Mutating a nanobody against a bacterial DUF4326 protein

The target is a bacterial DUF4326 domain-containing protein, and the sequence used here may be a single domain of it. The site addressed by the nanobody spans helices and loops, mixing aromatic side chains with charged ones, especially lysines. All structures and binding effects described here are computed, not measured.

Target sequence: MPGYPVRIQRKRTKGWKMPPNTIYVGRPSKWGNPYKTGDKACDARCYRKELEWYLDKNSVISKKHEQILAGLKKLKGKNLACWCPLDSPCHADILLEIANRG

Starting nanobody: QVQLVESGGGLVQAGDSLRVSCAGSGFTGSVRFMGWFRQAPGKEREFVASIDRRGDTDYADSVRGRFTISRDNAESMMYLQMNSLKPEDTAVYYCAALVDDDDDEDSLGGSWYWGQGTQVTVSS

This is the structural model for those sequences.
């Protein structure tokens, strides 16, 4: 029974409810993508580069490395929700990938 | 208090070059991203060019090959060299920066800061 977590599009429609085992990762949560370039692919690309930079313990020392790593453990196995349409680039896909690695 | 101040805008002819500058001050955290955005009358603000903390640059397709972003960290300056200017490049050009929030240690969030803009007008 595959239990791989998925990206969920949060919706404004009447009666919509957050599914169980789901964490909202959009703004203003701590996982929100701060990049607002007007280009969703660029926003997602910038988010990935920074997340990977914080996770690379061989790069420039980052005070956030351990904090980000601990936070990703809390995302493991959880669906991740954001407002982005499922056919658009979204930072939630990046979080889903990285949090469920290994 | 974070401040970004653009300068160097002006009126030029199509085909000319122009260099705009952004002076930054008052940063209270690491600057993660600096960029240029522009807004023509009646249009939404659009991305032009960016440079991240590693020095990696990115450009909108409409300016790639004609515009070059650069940064002088020692003087807290960012530049946009605009070559082969076209009338459609006419806009107010804004400098922007995304800066880390030190008071939110387990967040990837940050704060955006914007300059007041400098007018670039390209006549045919």
């Amino acid at each position: 029974m595959p239990g791989y977590p998925v990206r969920i599009q949060r919706k404004r429609t009447k009666g919509w409810k957050m599914p169980p085992n789901t964490i909202y990762v959009g703004r203003p949560s701590k996982w929100g993508n701060p990049y607002k370039t007007g280009d969703k692919a660029c926003d997602a690309r910038c988010y990935r580069k920074e997340l990977e930079w914080y996770l690379d313990k061989n790069s420039v020392i980052s005070k956030k490395h351990e904090q980000i790593l601990a936070g990703l453990k809390k995302l493991k196995g959880k669906n991740l929700a954001c407002w982005c349409p499922l056919d658009s680039p979204c930072h939630a896909d990046i979080l889903l990938e990285i949090a469920n690695r290994g | 208090q974070v401040q970004l101040v653009e300068s160097g805008g002006g009126l030029v002819q199509a085909g000319d070059s122009l260099r705009v500058s952004c002076a930054g001050s008052g940063f209270t955290g690491s600057v993660r991203f600096m960029g240029w955005f522009r807004q023509a009358p009646g249009k939404e603000r659009e991305f032009v060019a960016s440079i991240d903390r590693r020095g990696d640059t990115d450009y909108a397709d409409s300016v790639r090959g004609r515009f070059t972003i650069s940064r002088d960290n020692a003087e807290s300056m960012m530049y946009l060299q605009m070559n082969s200017l076209k009338p459609e490049d006419t806009a107010v050009y804004y400098c922007a920066a995304l800066v880390d929030d030190d008071d939110d240690e387990d967040s990837l969030g940050g704060s955006w800061y914007w300059g007041q803009g400098t007018q670039v007008t390209v006549s045919s």

Residues are numbered sequentially along each chain, without an antibody numbering scheme. On the target, the site includes loop residues between R27 and T37, a helical face from C42 to Y54, and a mostly helical stretch from I61 to I68. Each mutant is made from and compared with the working design, the best so far, which is initially the starting nanobody. Mutations are always in the binder.

1. R32G/R53P/E105A/S107A alters all three CDR loops. R32 and R53 form salt bridges to target E50, and R53 also meets target W53 and Y54. E105 hydrogen-bonds to target Q67, and S107 to target K30 and K64. Predicted binding is reduced, and the mutant is set aside. It cannot be placed reliably, so the loss of polar bonds is only a plausible explanation.

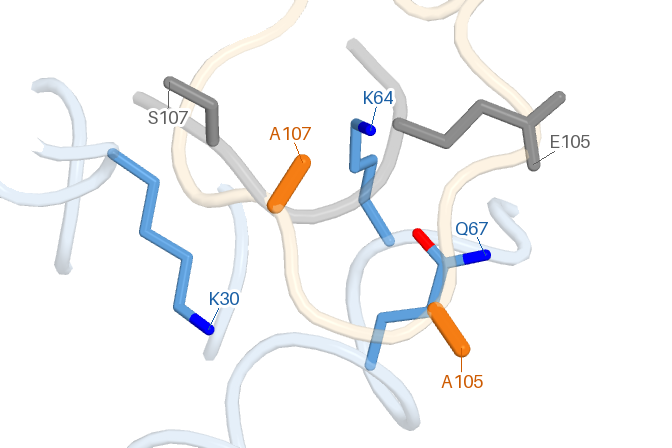
S107A and E105A are shown with target K30, K64 and Q67, with old side chains gray, new ones orange and target residues blue. Each close-up shows one of several predicted models, with close polar atoms joined by dashes; the discussion ignores those that don't recur across predictions.

2. G110F adds a ring in CDR3, where glycine only grazes target P34. Predicted binding is essentially unchanged, and glycine stays. The ring rests on P34, but hydrogen bonds from binder R53 to target Y54 and binder L108 to target K30 disappear, as does the packing of binder S107 against K30. Gain and losses may cancel.

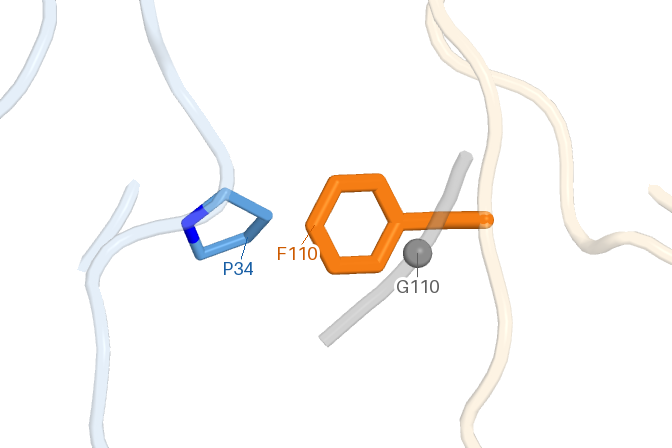
G110F is shown beside target P34.

3. F33L/D52G/D100L/G110R replaces F33, which lies against target Y35 and C46, and D52, which pairs with target K49. D100 brushes target Y54 and K64, and G110 target P34. The mutant is a far poorer predicted binder and is dropped. Without a dependable model of the complex, the cause cannot be traced to any one mutation.

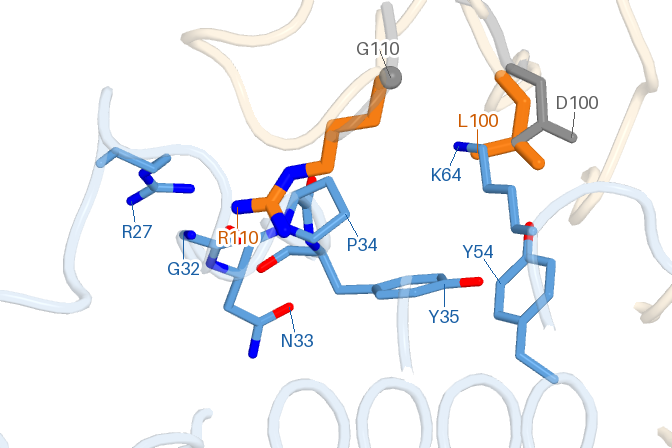
G110R and D100L are laid onto the earlier design's pose, near target residues including P34, Y35, Y54 and K64.

4. D106L removes a CDR3 carboxylate that forms a salt bridge with target K30 and sits against target Q67. By the model, the mutant is about as likely to bind, and D106 remains. Leucine keeps only the Q67 contact, suggesting that the salt bridge adds little, as is common for ion pairs exposed to water.

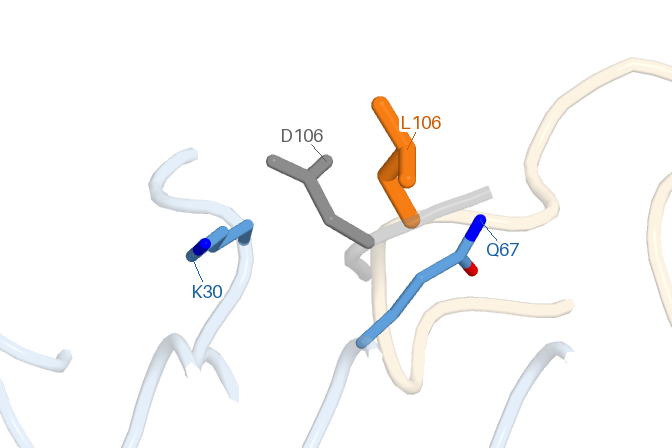
D106L appears with target K30 and Q67.

5. F33E/D58W/D100L/S107I changes the ring lying on target Y35 and C46, the acid paired with target R45, the loosely engaged D100, and the serine bonded to target K30 and K64. The mutant is far inferior by the score and is discarded. No trustworthy pose emerges. Putting a charge in place of a packed ring could be costly, but that mutation is not tested alone.

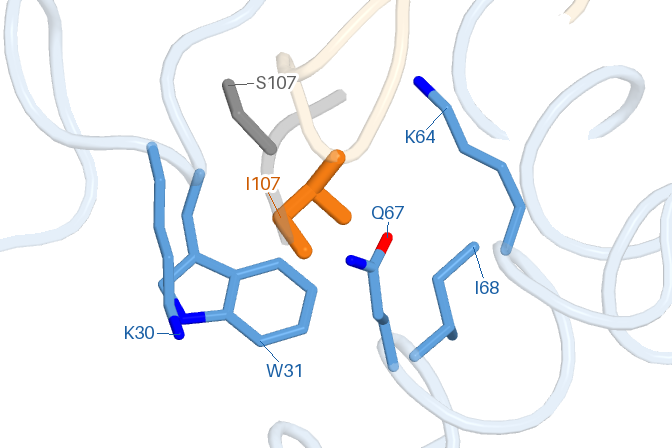
S107I is shown among target K30, W31, K64, Q67 and I68.

6. W112F shrinks a CDR3 aromatic that leans on target Y35. The modelled interaction gets stronger, and this becomes the working design. Phenylalanine meets target K36 and T37 as well as Y35, so the smaller ring probably fits this loop more closely. Binder F47 also gains a backbone hydrogen bond to target D39, while binder L108 loses its bond to target K30.

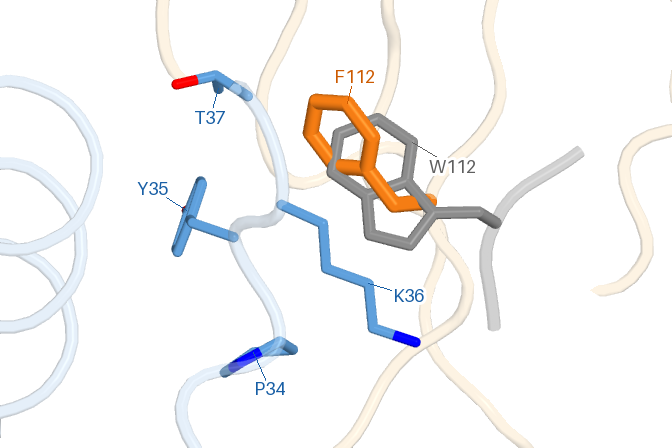
W112F is shown against target P34, Y35, K36 and T37.

7. D100E lengthens a CDR3 acid that has no persistent contact with the target. The mutant is level by the score and is not kept. Glutamate reaches target K64 to form a salt bridge, whose benefit may be spent on desolvating and ordering two flexible side chains.

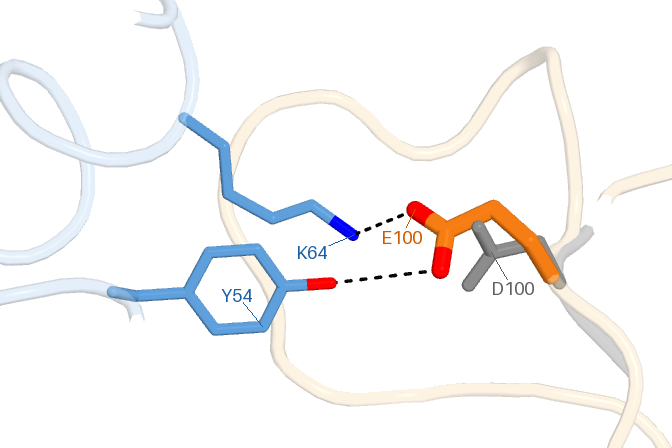
D100E appears with target Y54 and K64.

8. D52F puts a ring in CDR2 where aspartate forms a salt bridge with target K49. The result is a better predicted binder, and the mutation is carried forward. F52 nestles against target C46, K49 and E50. Lysine and glutamate have hydrocarbon stems, and covering this surface seems to be worth more than the ion pair.

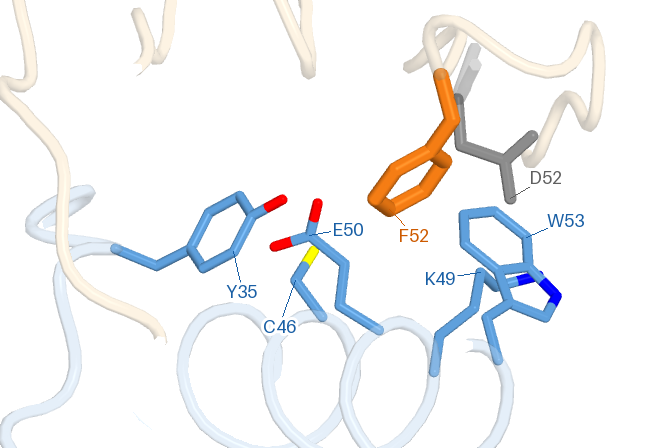
D52F is shown with target Y35, C46, K49, E50 and W53.

9. D106E extends the acid that pairs with target K30 and contacts target Q67. Predicted binding holds steady, so aspartate is retained. Glutamate keeps Q67 but loses the salt bridge, which again appears dispensable.

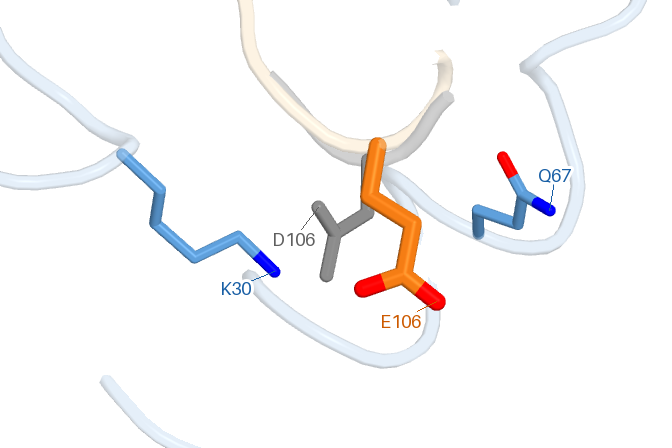
D106E is shown beside target K30 and Q67.

10. R54S/D100E/E105Y/G109E changes R54, which lies on target W53, and three weakly engaged CDR3 residues. D100 has no lasting partner, E105 skims target K63, K64 and Q67, and G109 grazes target P34. Predicted binding is improved, and all four mutations enter the working design. On the target, W53 now meets the serine, K64 pairs with E100, and K63 supports the tyrosine. Binder E109 hydrogen-bonds to the backbone of target S29 and lies against S29 and G32. Elsewhere, binder D58 gains a salt bridge to target K49, binder F52 trades target E50 for Y35, and binder L108 loses target L51. Broader CDR3 contact may explain the gain, but no single mutation can be credited, and D100E alone was neutral earlier.

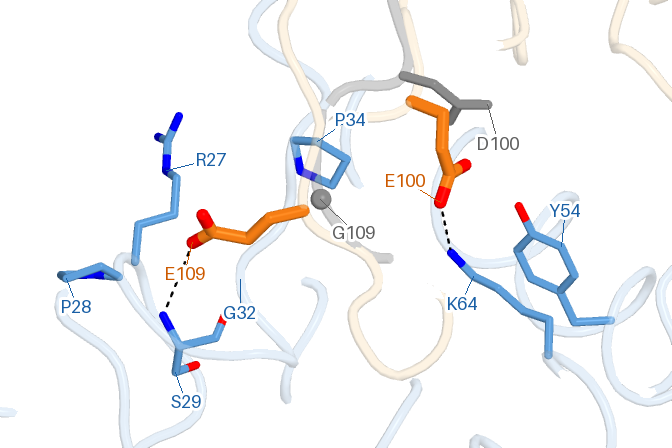
G109E and D100E are shown with target residues including S29, G32, P34 and K64.

11. L98E introduces a charge where a CDR3 leucine covers target P34 and Y35. The modelled interaction gets weaker, and leucine stays. Glutamate keeps both contacts but lies close to target E50. Repulsion and the cost of burying a carboxylate probably outweigh the new polar bonds made by binder R32, R53 and E100.

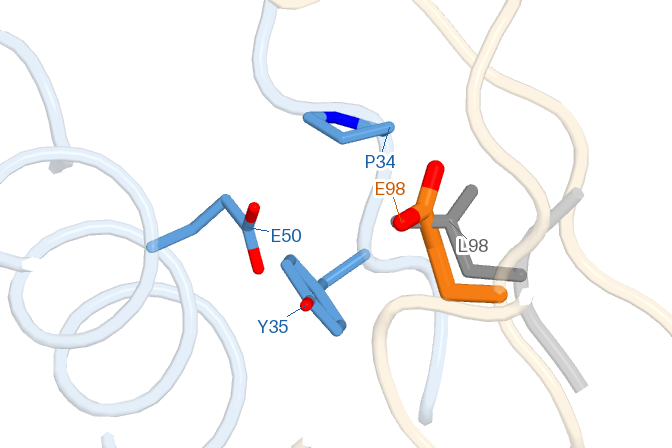
L98E appears with target P34, Y35 and E50.

12. L108F enlarges the CDR3 residue lodged among target W31, Y47, Y54 and I68, whose backbone bonds to that of target K30. The mutant is an equivalent predicted binder and is not adopted. Phenylalanine preserves these contacts and adds target L51, while binder Y105 reaches target I61. This hydrophobic pocket appears to accept either side chain.

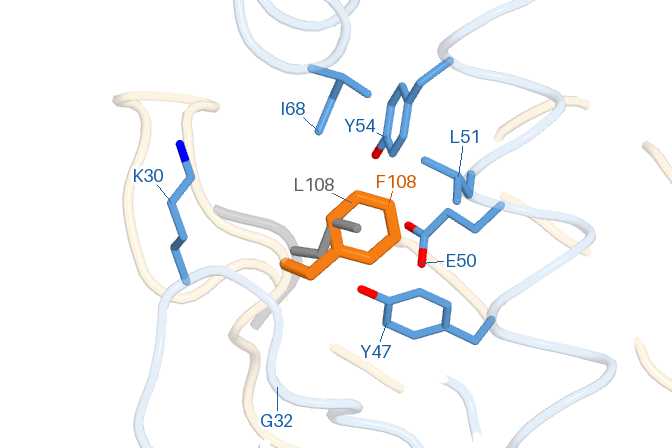
L108F is shown among target residues including K30, Y47, L51, Y54 and I68.

13. F33W/D102E/D106Y/E109G alters the ring on target Y35 and C46, an acid with no regular partner, the acid beside target Q67, and the glutamate on target S29 and G32. By the model, this mutant is less likely to bind, and it is left behind. W33 and Y106 keep the old contacts, Y106 adds a backbone hydrogen bond to target K30, and E102 remains unengaged. Glycine gives up target S29 and G32, a plausible cause, although binder F52 and R53 also lose their contacts with target Y35 and W53, respectively.

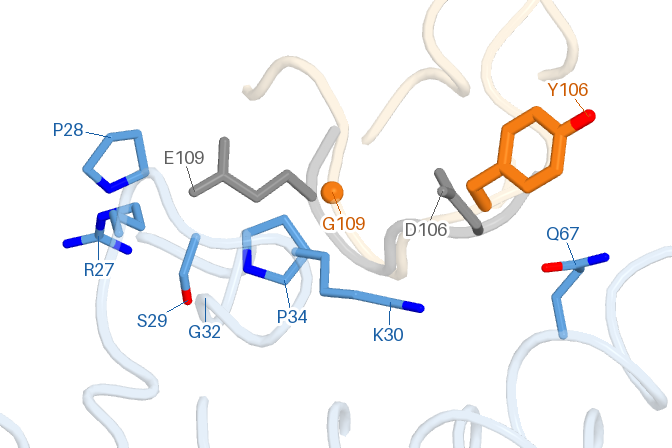
E109G and D106Y are shown with target residues including S29, K30, G32 and Q67.

14. F112S substitutes a small polar residue for the ring spanning target Y35, K36 and T37. Predicted binding is greatly reduced, so F112 stays. Serine makes no lasting contact. Binder F52 also leaves target Y35, and binder D56 and D58 lose their salt bridges to target K49, while binder F47 and E100 gain contacts. The ring may therefore help seat the wider interface.

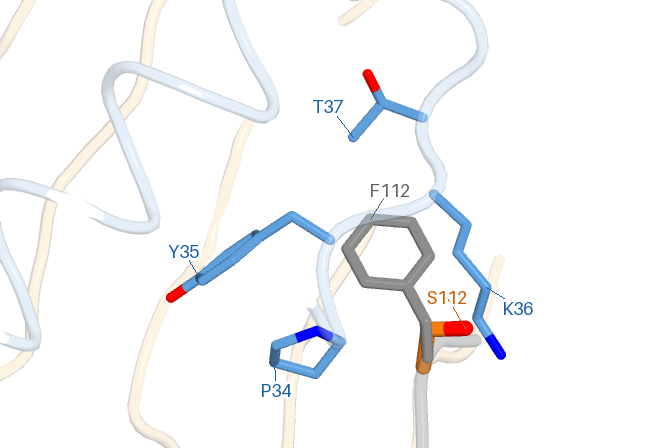
F112S is shown beside target P34, Y35, K36 and T37.

15. F112V replaces the same ring on target Y35, K36 and T37 with a short, branched hydrocarbon. The mutant is inferior by the score and is rejected. Valine only brushes target P34, Y35 and K36. The penalty is milder than with serine, suggesting that nonpolar character helps but that reach matters too.

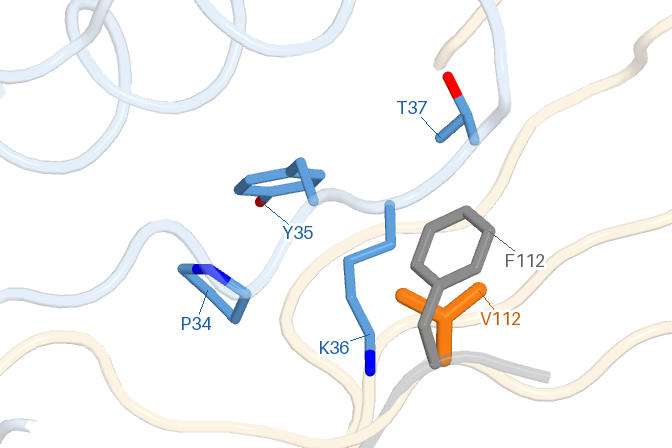
F112V appears with target P34, Y35, K36 and T37.

16. R32Y/L98R/Y105W/S107Q changes the arginine paired with target E50, the leucine on target P34 and Y35, the tyrosine on target K63, and the serine bonded to target K30 and K64. The modelled interaction gets much weaker, and the working design stands. Y32 meets target K49, E50 and W53, R98 takes over the salt bridge to target E50, and W105 lies against target K30, W31, K64 and I68. However, Q107 disengages, and binder R53 and E100 lose their bonds to target Y54 and K64, respectively. Losing the serine's hydrogen bonds may matter, but the contacts do not clearly explain so large a drop.

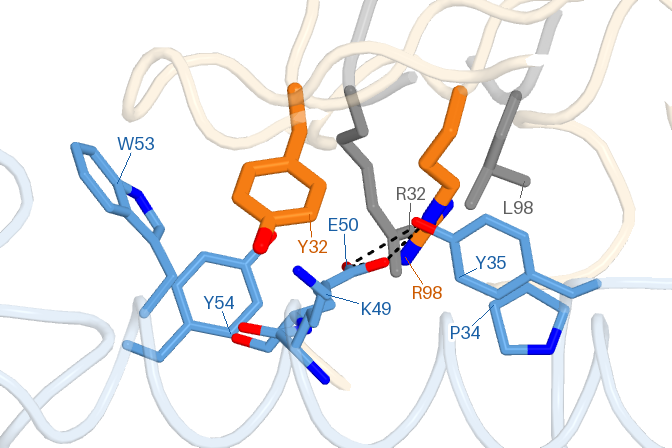
R32Y and L98R are shown with target P34, Y35, K49, E50, W53 and Y54.

The best design overall is mutant 10, which carries D52F/R54S/D100E/E105Y/G109E/W112F. It is a far better predicted binder than the starting nanobody, and its interface is modelled with confidence.

Final nanobody: QVQLVESGGGLVQAGDSLRVSCAGSGFTGSVRFMGWFRQAPGKEREFVASIFRSGDTDYADSVRGRFTISRDNAESMMYLQMNSLKPEDTAVYYCAALVEDDDDYDSLEGSFYWGQGTQVTVSS

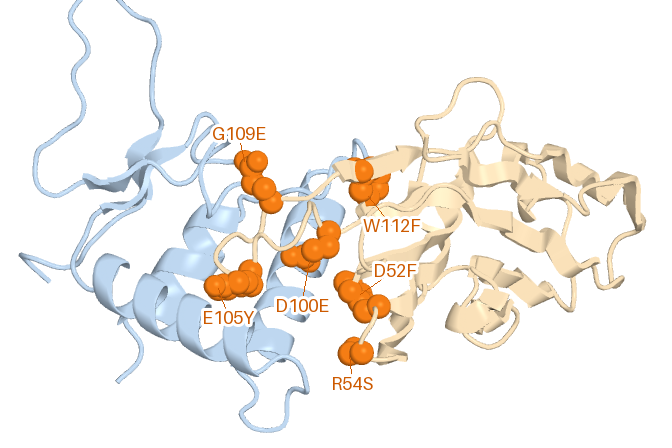
The whole final complex is shown with the target pale blue, the binder pale orange and the side chains that differ from the start as orange spheres.

Against this target, the predictions favor well-fitted nonpolar side chains around target Y35, supplied by binder F33, F52, L98 and F112. Single mutations give the clearest evidence: phenylalanine is preferred to tryptophan, valine and serine at 112, phenylalanine to aspartate at 52, and leucine to glutamate at 98. At binder position 108, either leucine or phenylalanine suits the pocket lined by target W31, Y47, Y54 and I68.

The favored design surrounds this packing with polar contacts: binder R32 with target E50, binder D56 and D58 with the target's R45 and K49 patch, and binder S107 and E109 with the backbone of the target loop. Binder Y105 adds packing on target K63. Support for these is less direct, since D56 is never varied and the others change only in combination, though every mutant that replaces R32, F33 or S107 is a poorer predicted binder.

The predictions argue against a small side chain at binder position 112 and an acid at 98, near target E50. They are largely indifferent to a lone salt bridge gained at binder position 100 or lost at 106, and to an added ring at 110, so an extra contact does not by itself improve predicted binding.